Good afternoon. Our target was a DUF3861 domain-containing protein from Aeromonadaceae, and our binder was a nanobody, a single antibody domain of 125 residues. Here are the two chains we began with.

Target sequence: MRGHQYRITIEALADDAPPARTFTATCHDELLGLLERVGTRAPLTADESAAMLTGLKLLGEVAMNHRREAPFSELHPHLGAFIMALKGKARASRDSDAQPE

Starting binder: QVQLVESGGGSVQAGGSLRLSCAASGTGSRIGFWGWFRQAPGKEREGVAALATESGATYYADSVKGRFTVSLDNAKNTVYLQMNSLKPEDTALYYCAAIDADRNPVSLLFGIAYWGQGTQVTVSA

Predicted structure:
């Protein structure tokens, strides 16, 4: 098992909510640094951006591990397509002066 | 470690065709996902086309759908972009990107990929 390990805790904000649920996840990339670096992606709010990026990273790891099994085999190729579409939509002024690496 | 080299760029009149190539070298790396991007002066890099190696699934931006075709020669570790019915709006520096077969393509959101240096495509009216 390679990558960065995280404890993910989901805690409801409602008063009478069930207890928090905790699980572990492994990501090939360091997730916390990525969330900070990518920041807010218009037209999304900051919370929506974080939720989307975290969700994509977590789902993507599961989908990759099972990419040859239905239904993940149906999902995995489309994750790449979705990422390509997102890269074509997002604009940040700091990105406009970056050179290709 | 993988190096990507694009070729096939050039100047063409509107309505013309070009075929870009992107060859991966440096190791026996197994590439799982290939992407073509482009960047026009003063604009952000945009995704143009992509291909998932194992499934053969493809993606095309709406602006190029029906005109561009991505294909793979897996034996040569080379992806191609056939560009037909070219328009002046297609003028850009075209880059390829590649993701290892065991890596999640979501990493492209963070710029984590092998990248080529780019090949210029210029389409005159």
């Amino acid at each position: 098992m390679r990558g960065h390990q995280y404890r993910i805790t989901i805690e409801a904000l409602a008063d009478d909510a069930p207890p928090a649920r905790t699980f572990t996840a492994t990501c090939h990339d360091e997730l916390l640094g990525l969330l900070e670096r990518v920041g807010t992606r218009a037209p999304l709010t900051a919370d929506e951006s974080a939720a989307m990026l975290t969700g994509l990273k977590l789902l993507g790891e599961v989908a990759m591990n099972h990419r040859r099994e239905a239904p993940f085999s149906e999902l995995h190729p489309h994750l790449g397509a979705f990422i390509m579409a997102l890269k074509g939509k997002a604009r940040a002024s700091r990105d406009s002066d970056a050179q290709p690496e | 470690q993988v190096q990507l080299v694009e070729s096939g760029g050039g100047s063409v009149q509107a309505g013309g065709s070009l075929r870009l190539s992107c060859a991966a070298s440096g190791t026996g790396s197994r590439i799982g996902f290939w992407g073509w991007f482009r960047q026009a002066p003063g604009k952000e890099r945009e995704g143009v086309a992509a291909l998932a190696t194992e499934s053969g699934a493809t993606y095309y931006a709406d602006s190029v759908k029906g005109r561009f075709t991505v294909s793979l020669d897996n034996a040569k570790n080379t992806v191609y972009l056939q560009m037909n019915s070219l328009k002046p709006e297609d003028t850009a520096l075209y880059y390829c990107a590649a993701i290892d077969a065991d890596r999640n393509p979501v990493s492209l959101l963070f710029g984590i990929a092998y990248w080529g240096q780019g090949t210029q495509v210029t389409v005159s009216a």

Residues are numbered straight along each chain, so these are not the usual antibody numbers. A nanobody meets its target mainly through three loops, CDR1, CDR2 and CDR3. Here CDR3 was long, running from acidic residues at its near end, Asp100 and Asp102, to a greasy stretch around Val106, Leu108, Leu109 and Phe110. How the starting design sat on the target was an open question: the model returned no arrangement it trusted, so we had no contacts to lean on.

Everything in this talk, structures and outcomes alike, was computed by a model that judges interfaces; nothing was measured. Whether any of these designs binds is unknown.

We changed the binder one step at a time, always working from the best design so far, which I will call the incumbent. At first, that was the starting design.

## Step 1: V106L

The first substitution was V106L, in the middle of CDR3. If V106L were engineered into this binder, the prediction was that the target would find it a looser partner. The incumbent kept Val106. Neither version was placed with confidence, so there was no contact to compare. Both side chains are greasy, and leucine is simply the larger, so the likeliest inference is a matter of size: the extra bulk may not have been welcome.

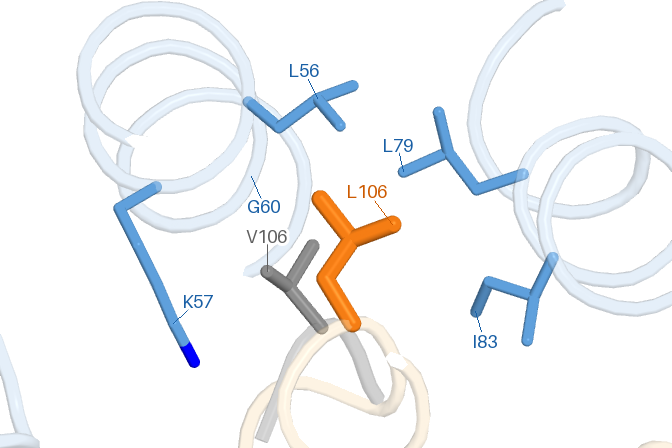
Close-up of V106L, with the old side chain in gray, the new one in orange and target residues Leu56, Lys57, Gly60, Leu79 and Ile83 in blue. In every panel, a dashed line is a polar contact in that particular model; the text counts only contacts that most of the models share.

## Step 2: V106Q

We stayed at the same CDR3 position and tried V106Q. The model suggested that V106Q left affinity for the target lower than before, and valine stayed again. The pose was still unsettled on both sides of the change. Glutamine is longer than valine and carries a polar amide, which has a cost if it must be buried without a partner. That is a plausible reading, given that a greasy but larger side chain had not helped here either.

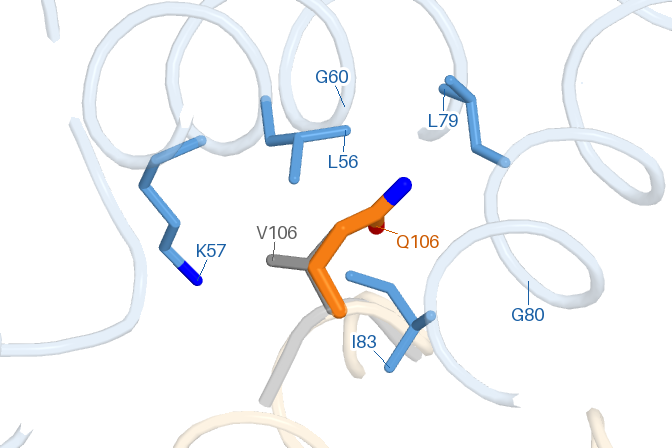
Close-up of V106Q, drawn with target residues Leu56, Lys57, Gly60, Leu79, Gly80 and Ile83.

## Step 3: D100P

Next came D100P, near the start of CDR3. Variant D100P was annotated, by prediction, as affinity-preserving. With no gain to bank, the incumbent kept Asp100. The swap removes a negative charge and puts in a rigid ring, which is a considerable chemical change. That it made so little difference may mean this residue sat away from the target, though without a trusted pose we could not confirm it.

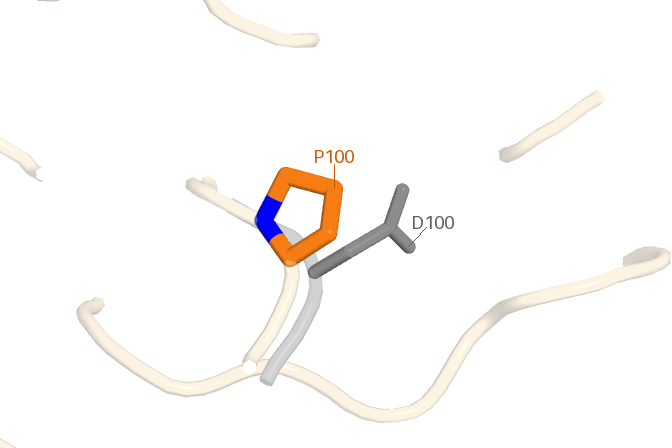
Close-up of D100P, with no target residue close enough to be drawn.

## Step 4: S55N and F110Y

This step carried two substitutions together: S55N in CDR2 and F110Y towards the far end of CDR3. If S55N and F110Y were engineered into this binder, the target was expected to find it a looser partner. Neither was carried forward. The first swaps a small polar side chain for a larger one, and the second adds a hydroxyl to an aromatic ring. Because they travelled together, we could not say which did the harm, and the unsettled pose gave no hint.

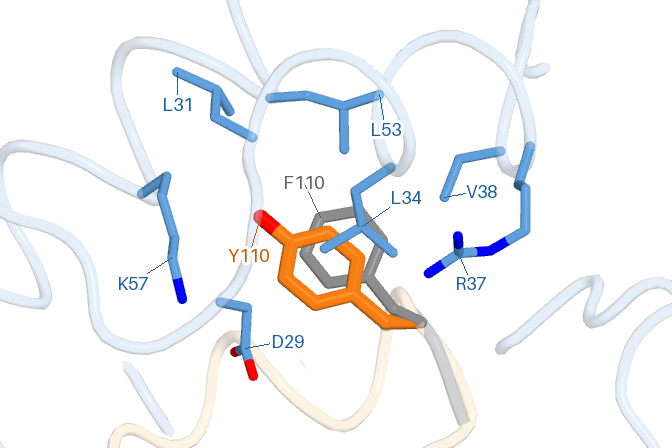
Close-up of F110Y, drawn with target residues Asp29, Leu31, Leu34, Arg37, Val38, Leu53 and Lys57.

## Step 5: F33V

We moved to CDR1 for F33V. The model suggested that F33V left affinity lower than before, so Phe33 stayed. Valine remains greasy but is much smaller and has no ring. No reliable contact was available for either residue, but the simplest inference is lost surface: a phenylalanine can cover far more of a nonpolar patch than a valine can.

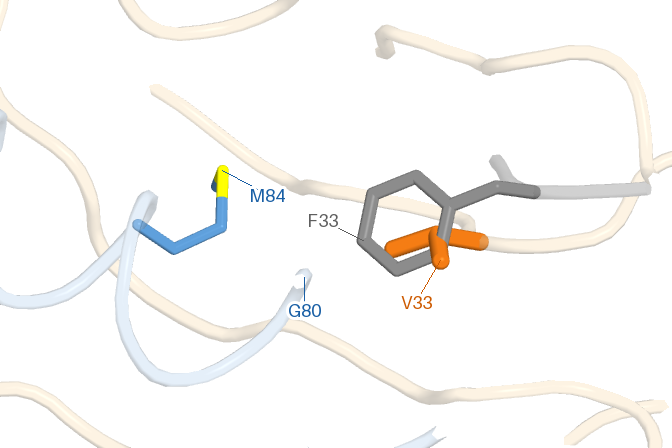
Close-up of F33V, drawn with target residues Gly80 and Met84.

## Step 6: Y59I

Then Y59I, at the far end of CDR2. Variant Y59I was annotated as affinity-lowering, again as a prediction, and the incumbent held on to Tyr59. Isoleucine gives up both the aromatic ring and the hydroxyl of tyrosine while staying greasy. Which of those losses mattered, if either did, we could not tell; with no dependable pose, the contacts did not explain this result.

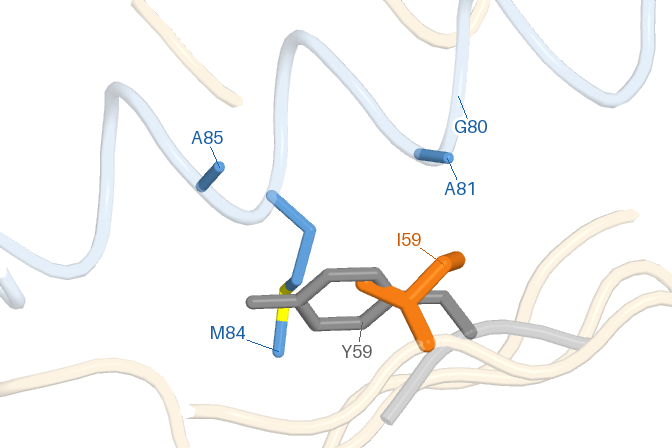
Close-up of Y59I, drawn with target residues Gly80, Ala81, Met84 and Ala85.

## Step 7: F110S

Back in CDR3, we tried F110S on its own. If F110S were engineered into this binder, the prediction was that the target would find it a looser partner. Phe110 remained in the incumbent. The modelled pose was no clearer than before, but the chemistry is stark: a large aromatic side chain becomes a small polar one. If position 110 faced a greasy part of the target, serine would have had little to offer it.

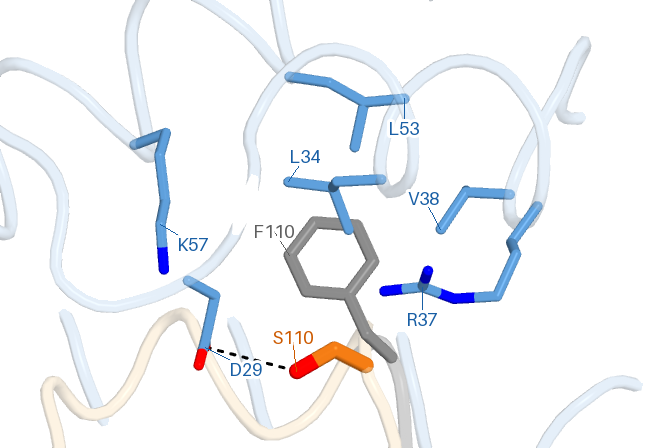
Close-up of F110S, drawn with target residues Asp29, Leu34, Arg37, Val38, Leu53 and Lys57.

## Step 8: L108I

Two residues earlier in the loop, we tried L108I. The model suggested that L108I left affinity lower than before, and Leu108 was kept. These side chains have the same atoms in a different arrangement, with isoleucine branching closer to the backbone. Greasiness is therefore an unlikely cause, and shape a more likely one. That is only an inference, since no firm contact was seen for either.

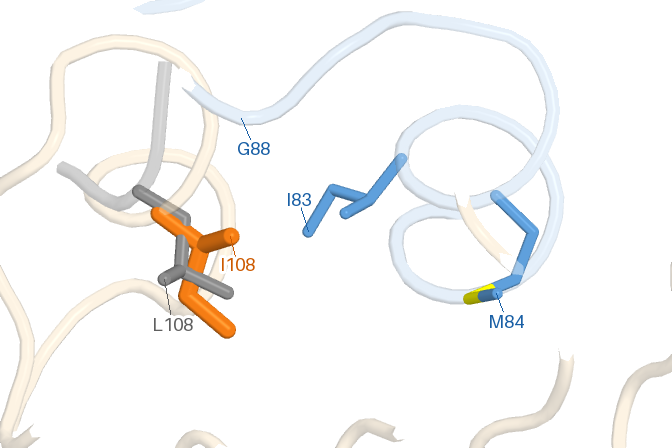
Close-up of L108I, drawn with target residues Ile83, Met84 and Gly88.

## Step 9: Y59K

We returned to CDR2 with Y59K. Variant Y59K was annotated as affinity-lowering, in the model's estimate, so tyrosine stayed put. Lysine trades the ring for a flexible chain ending in a positive charge. Unless that charge finds an acidic partner or stays in water, it is a burden at an interface, which may be what happened here. The pose was too uncertain to show whether such a partner was in reach.

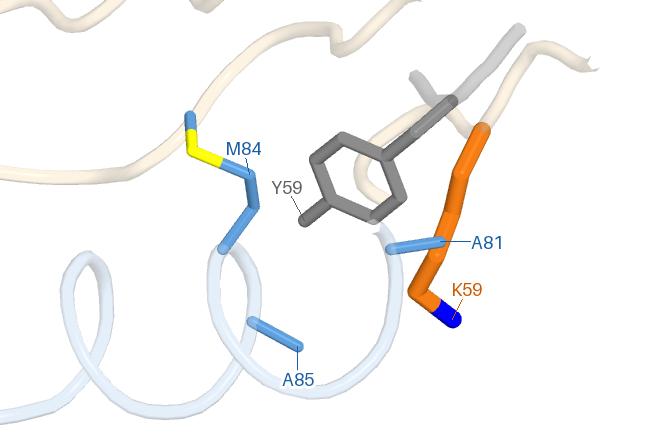
Close-up of Y59K, drawn with target residues Ala81, Met84 and Ala85.

## Step 10: Y59S

The same position had one more visit, with Y59S. If Y59S were engineered into this binder, the target was predicted to find it a looser partner. Tyr59 survived once more. Serine keeps a hydroxyl but loses nearly all of tyrosine's bulk, so the hydroxyl alone was evidently not enough for the model. Lost surface is the natural inference, though again no contact had been placed firmly enough to prove it.

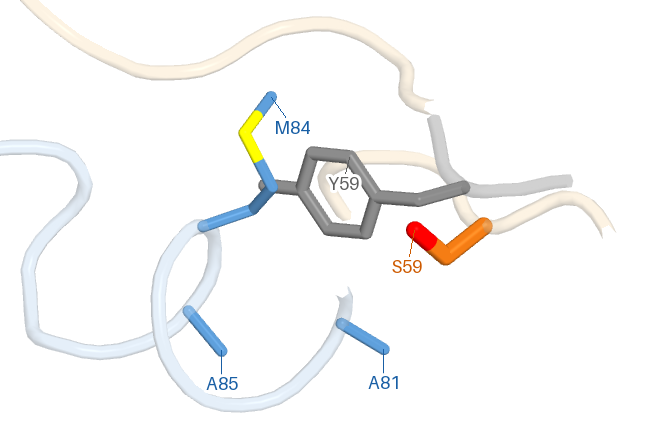
Close-up of Y59S, drawn with target residues Ala81, Met84 and Ala85.

## Step 11: L108D

In CDR3 we tried L108D. The model suggested that L108D left affinity for the target lower than before, and leucine was retained. Here a greasy side chain gives way to a shorter one with a negative charge. Burying a charge is expensive unless something pays for it, and that is the likely trouble, even though the model could not fix the loop in place for either version.

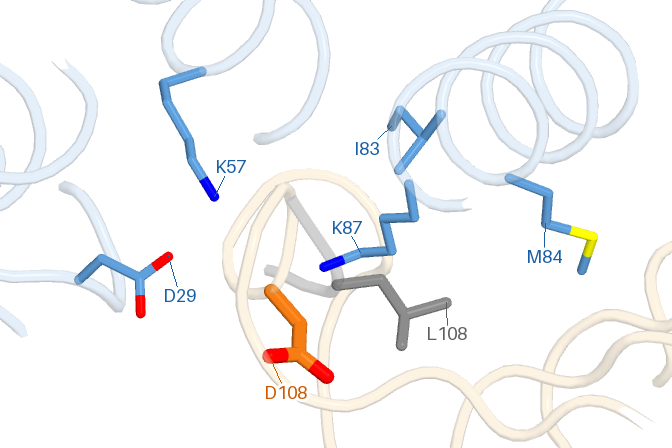
Close-up of L108D, drawn with target residues Asp29, Lys57, Ile83, Met84 and Lys87.

## Step 12: D102S

Near the start of CDR3, we tried D102S. Variant D102S was annotated as affinity-preserving, as far as the model could tell. It was not adopted, and Asp102 stayed. This time the model did place the new residue, but Ser102 made only faint contact with the target's His28 and Met64. So light a touch fits an outcome that hardly moved: the charge at this position was apparently not doing much.

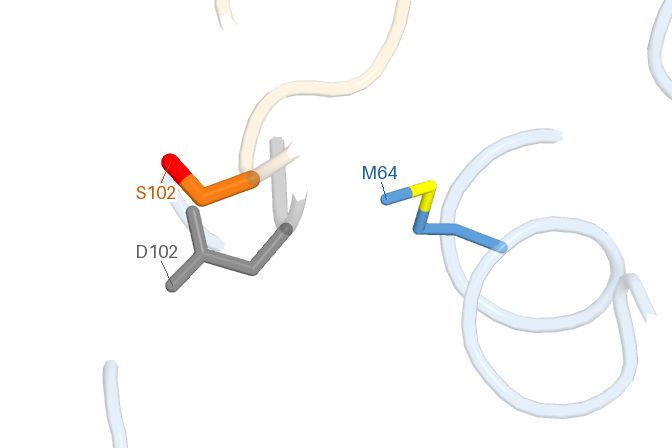
Close-up of D102S, drawn with target residue Met64.

## Step 13: A52F

Now A52F, in CDR2. If A52F were engineered into this binder, the prediction was that the target would find it a tighter partner. It was carried forward, so the incumbent now had Phe52. Alanine had offered no contact we could trust. Phenylalanine settled against the target's His76, Pro77 and Gly80. A large aromatic face can cover such a surface where a single methyl group cannot, and that is probably the source of the gain.

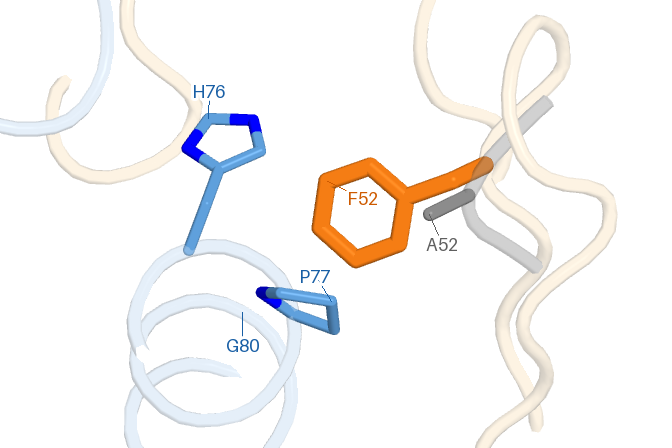
Close-up of A52F, drawn with target residues His76, Pro77 and Gly80.

## Step 14: F33W

With Phe52 in place, we returned to CDR1 for F33W. The model suggested that F33W left affinity lower than before, so the incumbent did not change. Its Phe33 now had a visible job, resting against the target's Met84. With Trp33, the model lost its confidence in where the residue sat. Tryptophan is bulkier, and valine, tried earlier here, is smaller; both were predicted to be looser, which suggests a spot that suits phenylalanine's size.

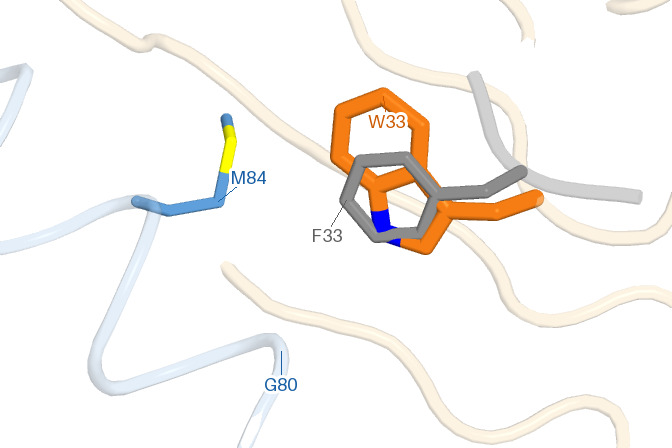
Close-up of F33W, drawn with target residues Gly80 and Met84.

## Step 15: Y59I and N104D

Two substitutions came together here: Y59I in CDR2 and N104D in CDR3. Variant Y59I plus N104D was annotated as affinity-enhancing, on the model's prediction, and both were carried forward.

In CDR2, Tyr59 had touched the target's Ala81 and Met84; Ile59 touched Gly80 and Ala81. In CDR3, the side chain of Asn104 had hydrogen-bonded to the backbone of Gly60. Asp104 gave that up for a salt bridge with Lys57, and lay against Gly60 and Met64, though close to the like charge of Glu61.

Y59I alone had been predicted to weaken the starting design, so the new salt bridge is a tempting explanation. But N104D was never tried alone, and the background had changed, so the credit belongs to the pair. Elsewhere, Arg45 gained a hydrogen bond to the backbone of Lys87, while Leu109 lost its contact with Leu53.

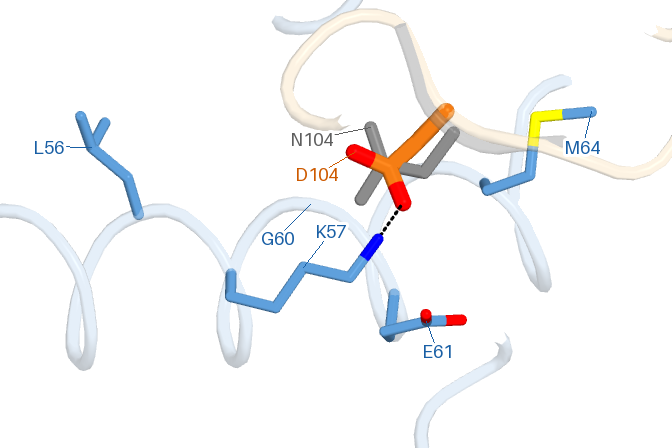
Close-up of N104D, drawn with target residues Leu56, Lys57, Gly60, Glu61 and Met64.

## Step 16: L108M

On this new incumbent we tried L108M in CDR3. If L108M were engineered into this binder, the target was predicted to find it an unchanged partner. Leu108 was kept. It had rested on the target's Ile83 and Lys87, and its backbone had hydrogen-bonded to Lys87. Met108 kept the hydrogen bond and the contact with Lys87 but let go of Ile83. Methionine is also greasy and of similar size, which may be why so little was lost.

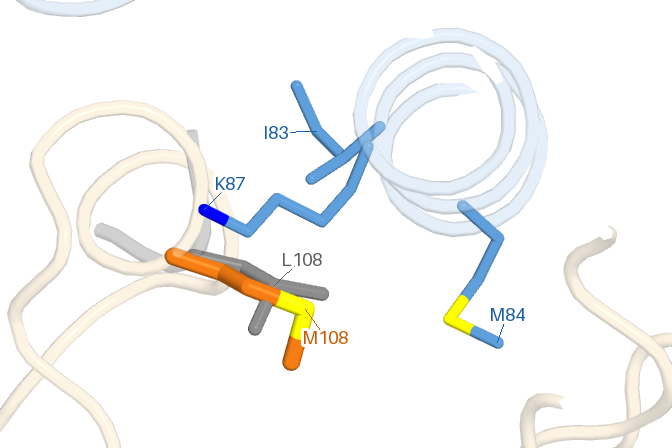
Close-up of L108M, drawn with target residues Ile83, Met84 and Lys87.

## Step 17: P105E

Next to the new aspartate in CDR3, we tried P105E. The model suggested that P105E left affinity for the target far higher than before, and Glu105 joined the incumbent. Pro105 had touched only Gly80. Glu105 hydrogen-bonded to the target's His76 and lay along His76, Leu79 and Gly80. A polar, acidic side chain can answer a histidine in a way that proline's ring cannot, and that is the likely heart of it.

The surroundings shifted too. Ile59 reached Pro77, Leu109 regained Leu53, and the backbone of Phe110 hydrogen-bonded to Arg37. Against that, Ser107 lost a hydrogen bond to Asp29.

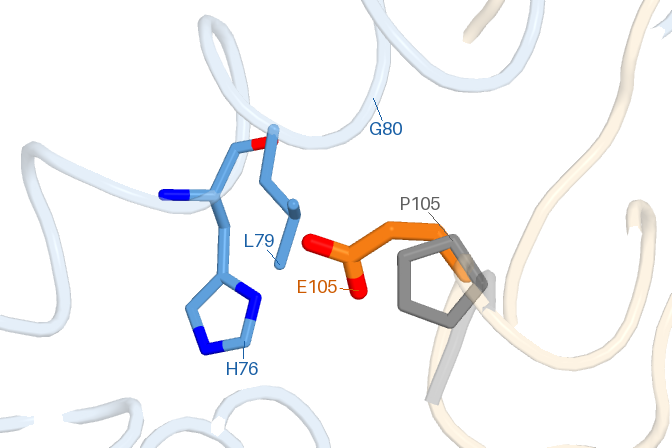
Close-up of P105E, drawn with target residues His76, Leu79 and Gly80.

## Step 18: E105L

The same position was then changed again, with E105L. Variant E105L was annotated as strongly affinity-lowering, by prediction, and Glu105 stayed. The hydrogen bond to His76 vanished, along with the contact against that residue. Leu105 only grazed the target's Leu79, Gly80 and Ile83. So a greasy side chain did not make up for the lost polar partner, even with nonpolar neighbours nearby. Arg103 also lost its contact with His28, so the loop around it had moved somewhat.

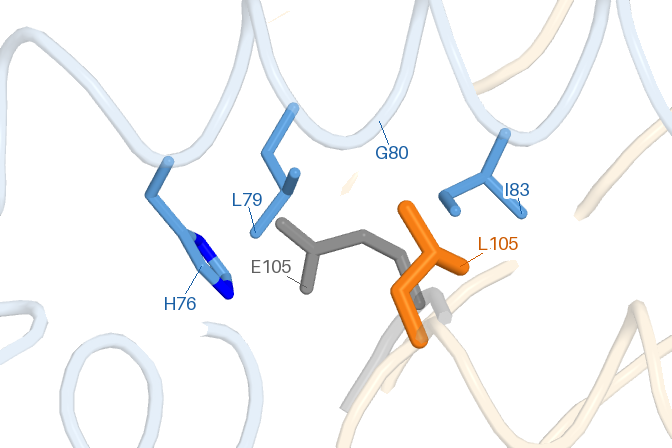
Close-up of E105L, drawn with target residues His76, Leu79, Gly80 and Ile83.

## Step 19: L109Y

Further along CDR3, we tried L109Y. If L109Y were engineered into this binder, the prediction was that the target would find it a far looser partner. Leu109 was retained. It had nestled among the target's Arg41, Leu53, Ile83 and Leu86. Tyr109 kept the three greasy neighbours and even gained a hydrogen bond to Arg41, so its own contacts do not explain so large a drop. The damage showed elsewhere: Phe33 lost Met84, and Phe37 lost Lys87 and Gly88. Perhaps the bulkier ring pushed the binder out of its best seat.

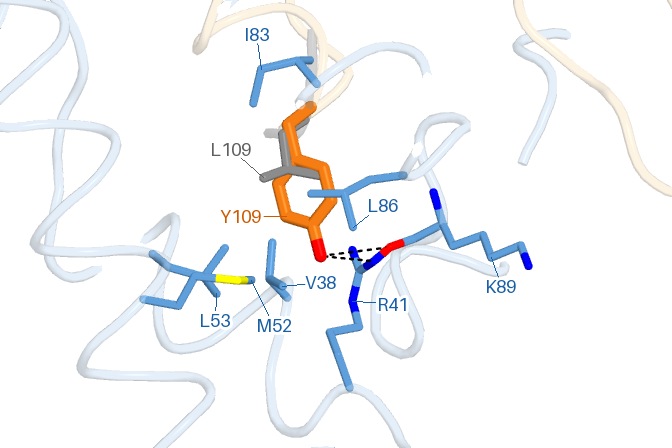
Close-up of L109Y, drawn with target residues Val38, Arg41, Met52, Leu53, Ile83, Leu86 and Lys89.

## Where we ended

The overall best was the incumbent left standing: the starting design plus A52F, Y59I, N104D and P105E. It was predicted to bind far more tightly than the start, and its modelled pose was now a confident one.

Final binder: QVQLVESGGGSVQAGGSLRLSCAASGTGSRIGFWGWFRQAPGKEREGVAALFTESGATIYADSVKGRFTVSLDNAKNTVYLQMNSLKPEDTALYYCAAIDADRDEVSLLFGIAYWGQGTQVTVSA

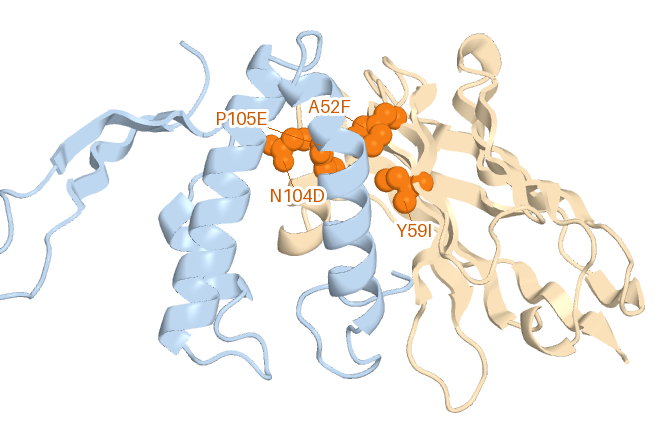
The whole final complex, with the target in pale blue, the binder in pale orange and the side chains that differ from the start as orange spheres.

## What this target wants

The modelled site is a greasy surface, built from residues such as Leu53, Leu56, Leu79, Ile83 and Met84, with charged and polar residues around it. The predictions favor a binder that fills the first and answers the second.

For the greasy part, they favor phenylalanine at 33, where both smaller valine and larger tryptophan did worse, and phenylalanine rather than alanine at 52, against His76 and Pro77. In CDR3 they favor valine at 106, leucine at 109, and phenylalanine at 110, where serine did worse; tyrosine there was tried only alongside another change. Position 108 wants a greasy side chain of the right shape: leucine and methionine were equivalent, while isoleucine and aspartate did worse.

For the polar part, the clearest preference is glutamate at 105, facing His76; proline and leucine were both far behind it. Aspartate at 104, facing Lys57, looks promising, but it arrived together with isoleucine at 59, and neither was isolated in that background. Position 59 depends on context: in the starting design tyrosine beat isoleucine, lysine and serine. In the final model, Glu54 also pairs with Arg67 and Arg68, and Arg103 with Asp29, though neither was tested by substitution.

What the predictions advise against is a charge or a small polar group where the binder should be greasy, and extra bulk where the fit is already close. They also warn against judging a substitution by its own contacts alone, since L109Y kept most of its own and still fell far behind. Asp100 and Asp102 look freer to change, at least as judged in the starting design. All of this remains a set of predictions, waiting for an experiment.